# Mutating an antibody Fv against a SirA-like protein

The target, a bacterial response regulator SirA-like protein: MKGNSNATVHKLDLSGVACPINYVKAKLKLDEINGGEYLEIILDDGQPIKNVPLSLEQDGHKVTEKVKFGLRQWKITVKKGTCC

The starting Fv: VH: EVQLVESGGGLVQPGGSLRLSCAASGFTSSKYLISWVRQAPGKGLEWVSLIEDNGETAYADSVKGRFIISRDNSKNTLYLQMNSLRAEDTAVYYCARSDWNPNFAVWGQGTTVTVSS VL: DIQLTQSPSFLSASVGDRVTITCRASQGINYALAWYQQKPGKAPKLLIYGAFLLQSGVPSRFSGSGSGTEFKLTISSLQPEDFATYYCQQYKDYGKWTFGQGTRLEIK

This is the structural model for those sequences.
């Protein structure tokens, strides 16, 4: 993927937030931003990192990065989708 | 202003010990993942150790069992206790803070450790 | 462990040139790559993260591209202050992060 160095990147810390509330907060944050912009999200290991990325991709967004950011925490990067 | 300032470097004999300090200012160090990264003379960068905001730690294989990273929240300061030092540990040691990615957005100016007989 | 190999190791260029530095990973790291600039006697400075995202305060002449195992840092029009050593870093493998060996960029 060719980068967009001028891309707007938003942030949302969902550490300690359980499913499904973490997904709801991520969805609401994505509704506030423009298509093609990015959202960085911190998620707990376990159900959050398993379920939130899947749910966001089902909503039409693209998870471009998923890396550990701690023994029990992950950082994901989500590109807000533009629906066809 | 966000700053990291390393200190405690010096000359030490092989097998010796040294404790490095990393004083944080402008932010609360216990809220961030902070690492030690070193650079041998004329060489590239090597990640050494990290401490997470929750206190969990990790170490490069080259220093496991010899180095101990710790944090004193009352002084907003991190430490690297280096034991059983070897010539190959000779380097400039940086502390570095990760922001929202596990890479290093904020760096100190470094402190020099020389291990020689 | 994931090894990063930069090419070239040394580059001589003139002000105004377009410069490209390559970083190759021994395993796929998706987009988990950062680029740093380091001047003599100074700490590294983060330029690019996520393979292509520009760190705040970094001039737009710097850009990153690539994914998986091959990545490029491009300086579109070299400035006098850009003469430095450049390092790539993977952050895919938590607690086993590694850097490339560096690319030294000097004035021609």

The site spans target strand residues around V9–D13, Y38–I42, T64–G70 and K75, plus nearby loops. Binder residues are marked VH or VL and numbered sequentially along each chain; unmarked residues are the target's. Every structure and binding outcome here is computed, not measured. Each mutant is built on and compared with the template, the best design so far.

## VH W100F and N101L

Q: What do VH W100F and N101L do to the interaction?

A: They are predicted to loosen it greatly. In CDR-H3, VH W100 lies against K11, L12, D13, E40 and I42, while VH N101 hydrogen-bonds to E40 and K75. Leucine cannot make those bonds, a possible cause, but the mutant has no reliable pose to inspect.

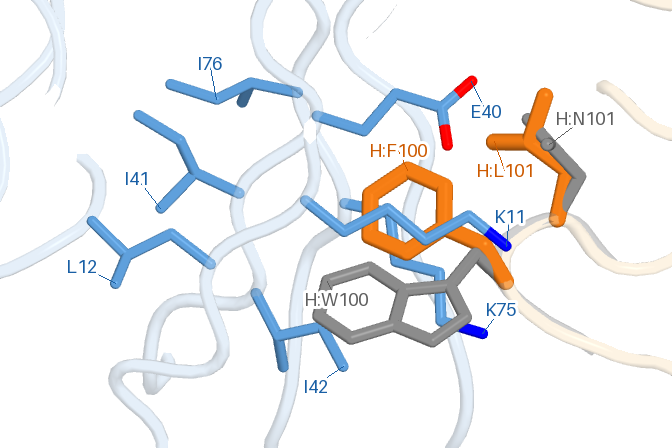
VH W100F and N101L near K11, E40 and K75, with old side chains gray, new ones orange and target residues blue. These views use one predicted model apiece and draw its polar contacts as dashes; the text follows the consensus of the predictions, so the two can differ.

## VH L33M, D53E, D99F and VL Y31P

Q: Do these four mutations make a weaker binder?

A: Yes, a far weaker one, as modelled. In the template, VH L33 contacts F69, VL Y31 contacts M1 and T64, and VH D53 and D99 graze Q73 and F69, respectively. The mutant's placement is too uncertain to single out a cause.

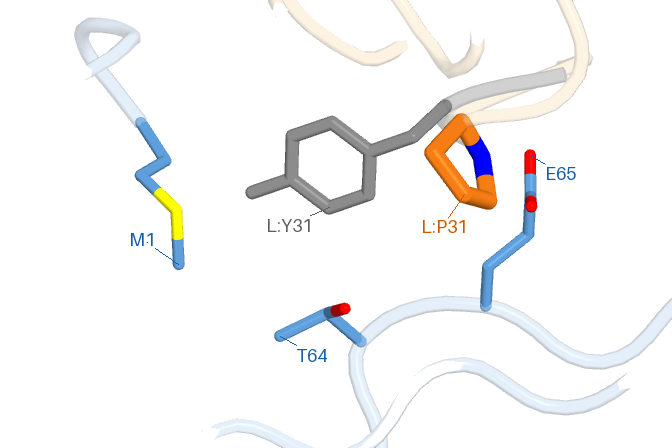
VL Y31P, overlaid on the template's pose, near M1, T64 and E65.

## VH L33I, N101S and VL Y49H, K92L

Q: Would dropping this mutant mean missing a better binder?

A: Yes; it is predicted to bind better and becomes the template. VH I33 still meets F69, and VH S101 keeps only the bond to K75. Framework residue VL H49 now hydrogen-bonds to E40, which tyrosine only brushed, perhaps compensating. VL L92 stays peripheral, and VL L54 stops packing on S5.

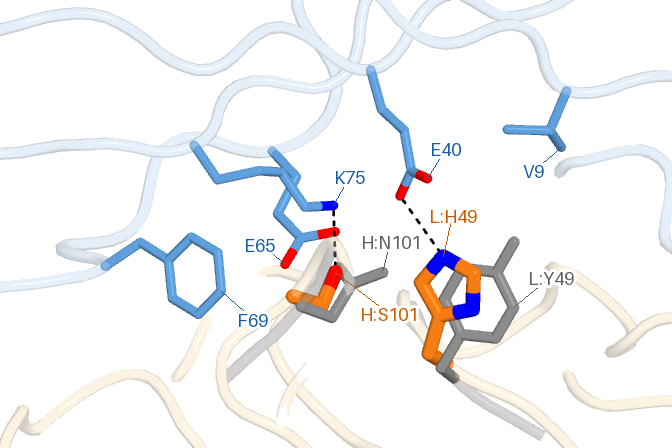
VH N101S and VL Y49H with E40 and K75.

## VL L54V and Y91K

Q: How do VL L54V and Y91K affect the interaction?

A: They loosen it in the prediction. VL V54 trades a backbone hydrogen bond with S5 for packing. VL K91 forms a salt bridge with E65, but gives up tyrosine's hydrogen bond and its packing on E65 and V67. VH contacts with F69 and K75 also disappear, so a charge pair may not repay the lost fit.

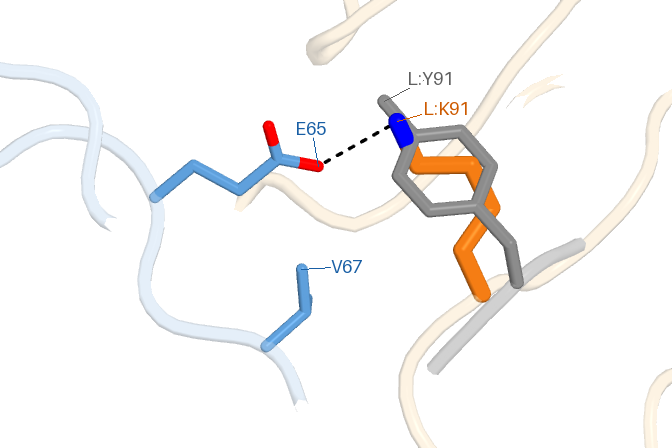
VL Y91K beside E65 and V67.

## VH W100A and VL L53V

Q: Is this pair a weaker binder?

A: Yes, computed binding falls sharply. VH A100 merely skims a surface that tryptophan covered from K11 to I42. VL V53 keeps V9 but no longer reaches Y38, and VH S98 leaves F69. Both smaller side chains probably bury too little.

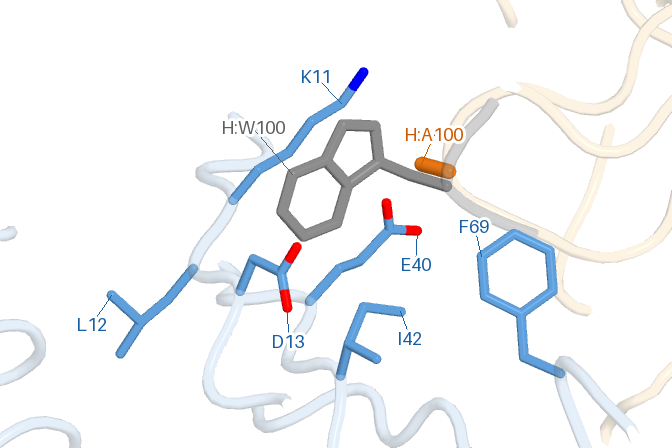
VH W100A facing K11, L12, D13, E40 and I42.

## VL L53Y and Y94D

Q: Would skipping this pair cost us a better binder?

A: No, expected binding declines steeply, with no dependable pose. Tyrosine may crowd the space VL L53 fills beside V9 and Y38. Aspartate puts a short, charged group where VL Y94 covers K68 through L71.

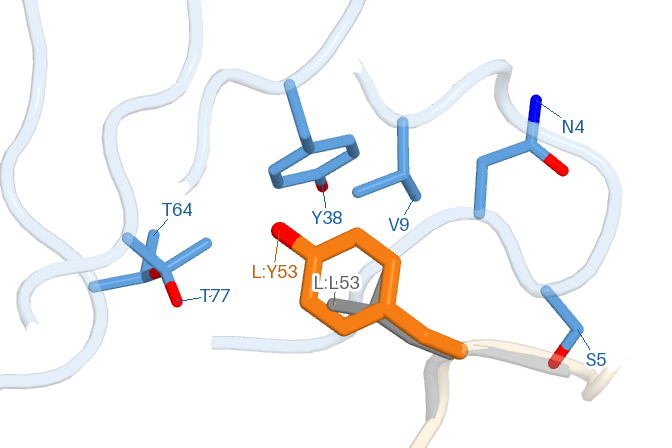
VL L53Y, overlaid on the template's pose, near V9 and Y38.

## VH S98Q and S101W

Q: What do VH S98Q and S101W do to the interaction?

A: They loosen it severely in the model. VH S98 sits against F69 and VH S101 bonds to K75. Larger side chains may not fit there, though the mutant's pose is too doubtful to confirm this.

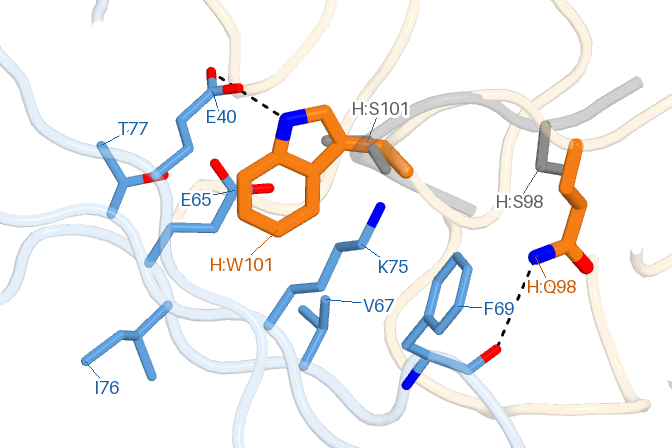
VH S98Q and S101W near F69 and K75.

## VH E52I and VL Y31L

Q: Do VH E52I and VL Y31L weaken the binder?

A: Yes, greatly, by prediction. VH E52 rests on G70 and hydrogen-bonds to the L71 backbone; isoleucine makes no lasting contact. VL L31 packs on M1 and T64 but lacks this template's tyrosine bond to the M1 backbone. VH S98 also loses F69. Removing two polar anchors plausibly explains the fall.

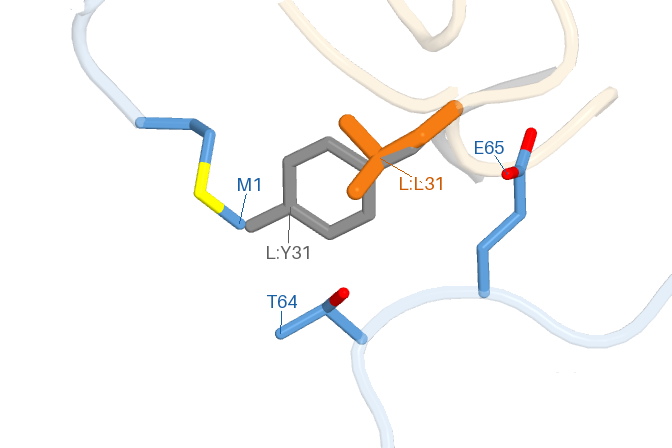
VL Y31L beside M1, T64 and E65.

## VH A58L and W100F

Q: If I drop VH A58L with W100F, do I miss a better binder?

A: Yes, keep it; modelled binding improves, making this the template. VH L58 reaches L71, a hydrophobic pairing alanine lacked. VH F100 retains all of tryptophan's partners and adds I41. Either could supply the gain, and the first mutant's collapse now looks more likely due to VH N101L.

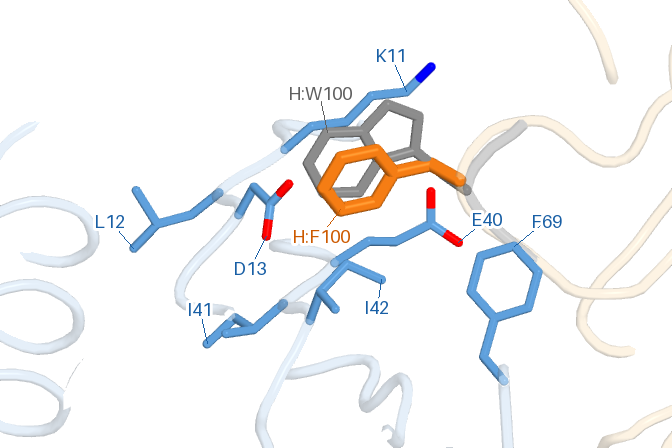
VH W100F against K11, L12, D13, E40, I41 and I42.

## VH S101G and VL Y94R

Q: What happens to the interaction with VH S101G and VL Y94R?

A: It is predicted to loosen drastically. VH G101 has no hydroxyl to bond to K75. VL R94 keeps K68, G70 and L71 but loses F69, which likely prefers a neighbouring ring. VH E56's salt bridge to R72 and VH L58's contact with L71 also vanish.

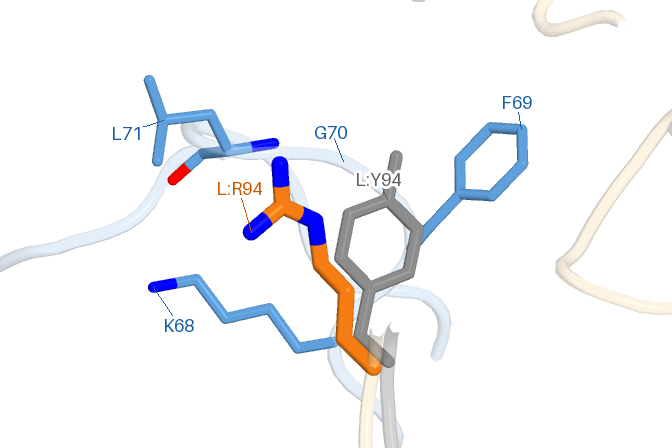
VL Y94R along K68, F69, G70 and L71.

## VL Y31Q and L92I

Q: Does this pair make the binder weaker?

A: Not weaker, just about equivalent in the prediction, so the template stays. VL Q31 only brushes T64, where tyrosine packed, and VL I92, like leucine, hardly meets V67. The ring at VL 31 appears dispensable.

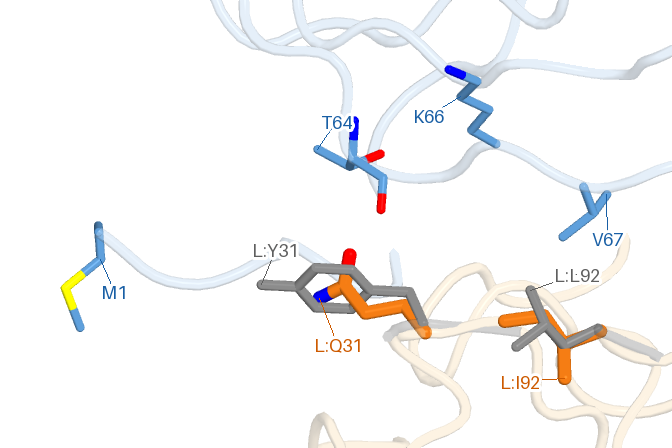
VL Y31Q and L92I near T64, K66 and V67.

## VH E56Y and D99V

Q: Would leaving out this mutant forfeit a better binder?

A: No, computed binding drops a long way. VH Y56 still touches L71 but cannot replace glutamate's salt bridge to R72, and VH L58 loses L71, perhaps displaced by the ring. VH V99 gives up aspartate's faint contact with F69.

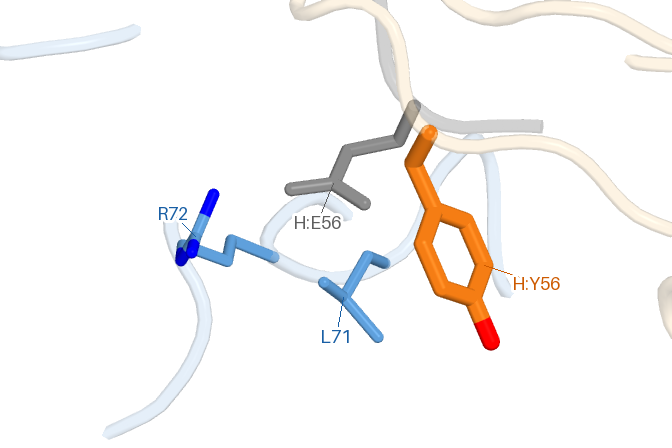
VH E56Y beside L71 and R72.

## VL Y91F and Y94H

Q: What do VL Y91F and Y94H do to the interaction?

A: They loosen it substantially, as modelled. VL F91 preserves packing on E65 and V67 but lacks the hydroxyl that bonds to E65. VL H94 gains a bond to the G70 backbone yet loses F69, and VL H49's bond to E40 goes too. Aromatic character alone seems insufficient.

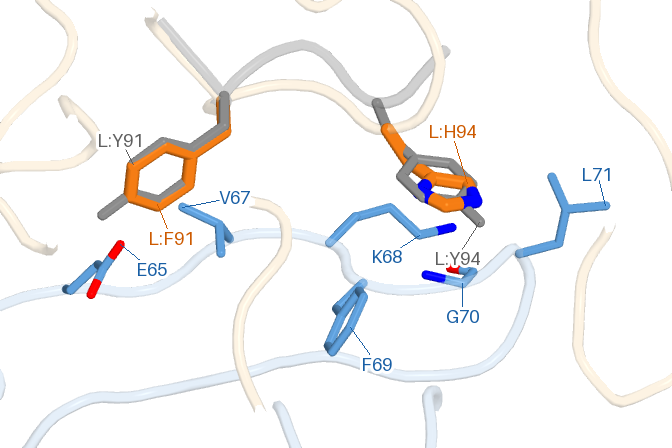
VL Y91F and Y94H with E65, V67, F69 and G70.

## VL Y31F and A32F

Q: Do these two phenylalanines make a weaker binder?

A: Yes, a much weaker one is predicted. VL F31 contacts M1 instead of T64, while VL F32 presses on E65, K66 and V67, where alanine made little contact. The added packing does not explain the loss, though crowding is possible.

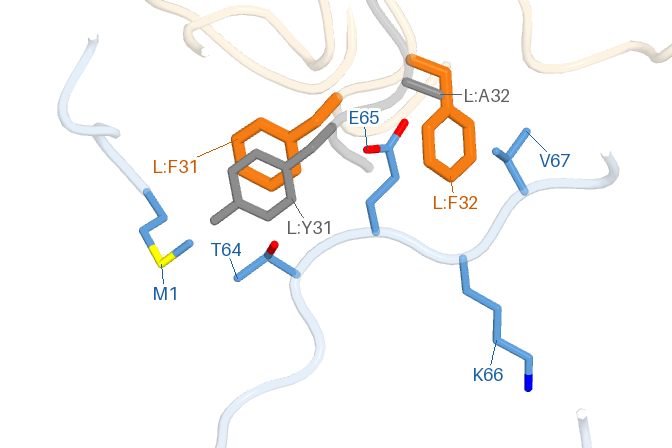
VL Y31F and A32F near M1, T64, E65, K66 and V67.

## VL Y31N and H49Y

Q: Would dropping VL Y31N with H49Y mean missing a better binder?

A: Yes; it is expected to bind better and becomes the template. VL N31 replaces packing on T64 with a hydrogen bond to its backbone. VL Y49, the starting residue restored, now both bonds to and packs on E40. Either or both may help.

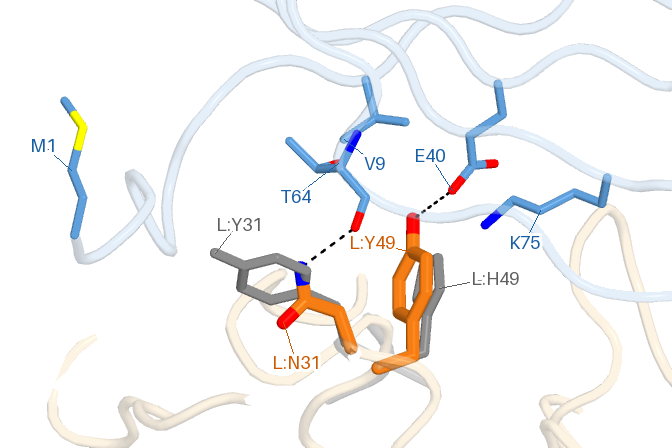
VL Y31N and H49Y with T64 and E40.

## What the target wants

The best design carries VH L33I, A58L, W100F and N101S with VL Y31N and K92L. It has a confidently modelled interface and is predicted to bind far better than the start.

Its sequence: VH: EVQLVESGGGLVQPGGSLRLSCAASGFTSSKYIISWVRQAPGKGLEWVSLIEDNGETLYADSVKGRFIISRDNSKNTLYLQMNSLRAEDTAVYYCARSDFSPNFAVWGQGTTVTVSS VL: DIQLTQSPSFLSASVGDRVTITCRASQGINNALAWYQQKPGKAPKLLIYGAFLLQSGVPSRFSGSGSGTEFKLTISSLQPEDFATYYCQQYLDYGKWTFGQGTRLEIK

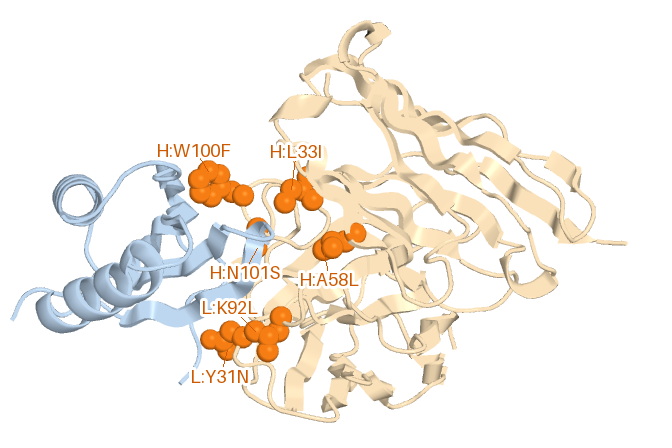
The final complex, with the target pale blue, the binder pale orange and side chains that differ from the start as orange spheres.

Since mutations came in groups, individual preferences are inferences. The predictions favor an aromatic ring at VH 100 over K11–D13 and E40–I42, with tyrosines at VL 91 for E65 and V67 and at VL 94 for K68–L71. Aliphatic side chains suit VH 33 against F69, VH 58 against L71 and VL 53 against V9 and Y38.

Polar partners complete the fit: VH S101 for K75, VL Y49 for E40, and VH E52 and VL N31 for the L71 and T64 backbones. Glutamate is also favored at VH 56, although its salt bridge to R72 is absent from the final model.

The predictions argue against bulk at VH 98, VH 101 and VL 32, against shrinking VH 100 to alanine, and against trading the VL 91 and 94 tyrosines for charged residues or near look-alikes.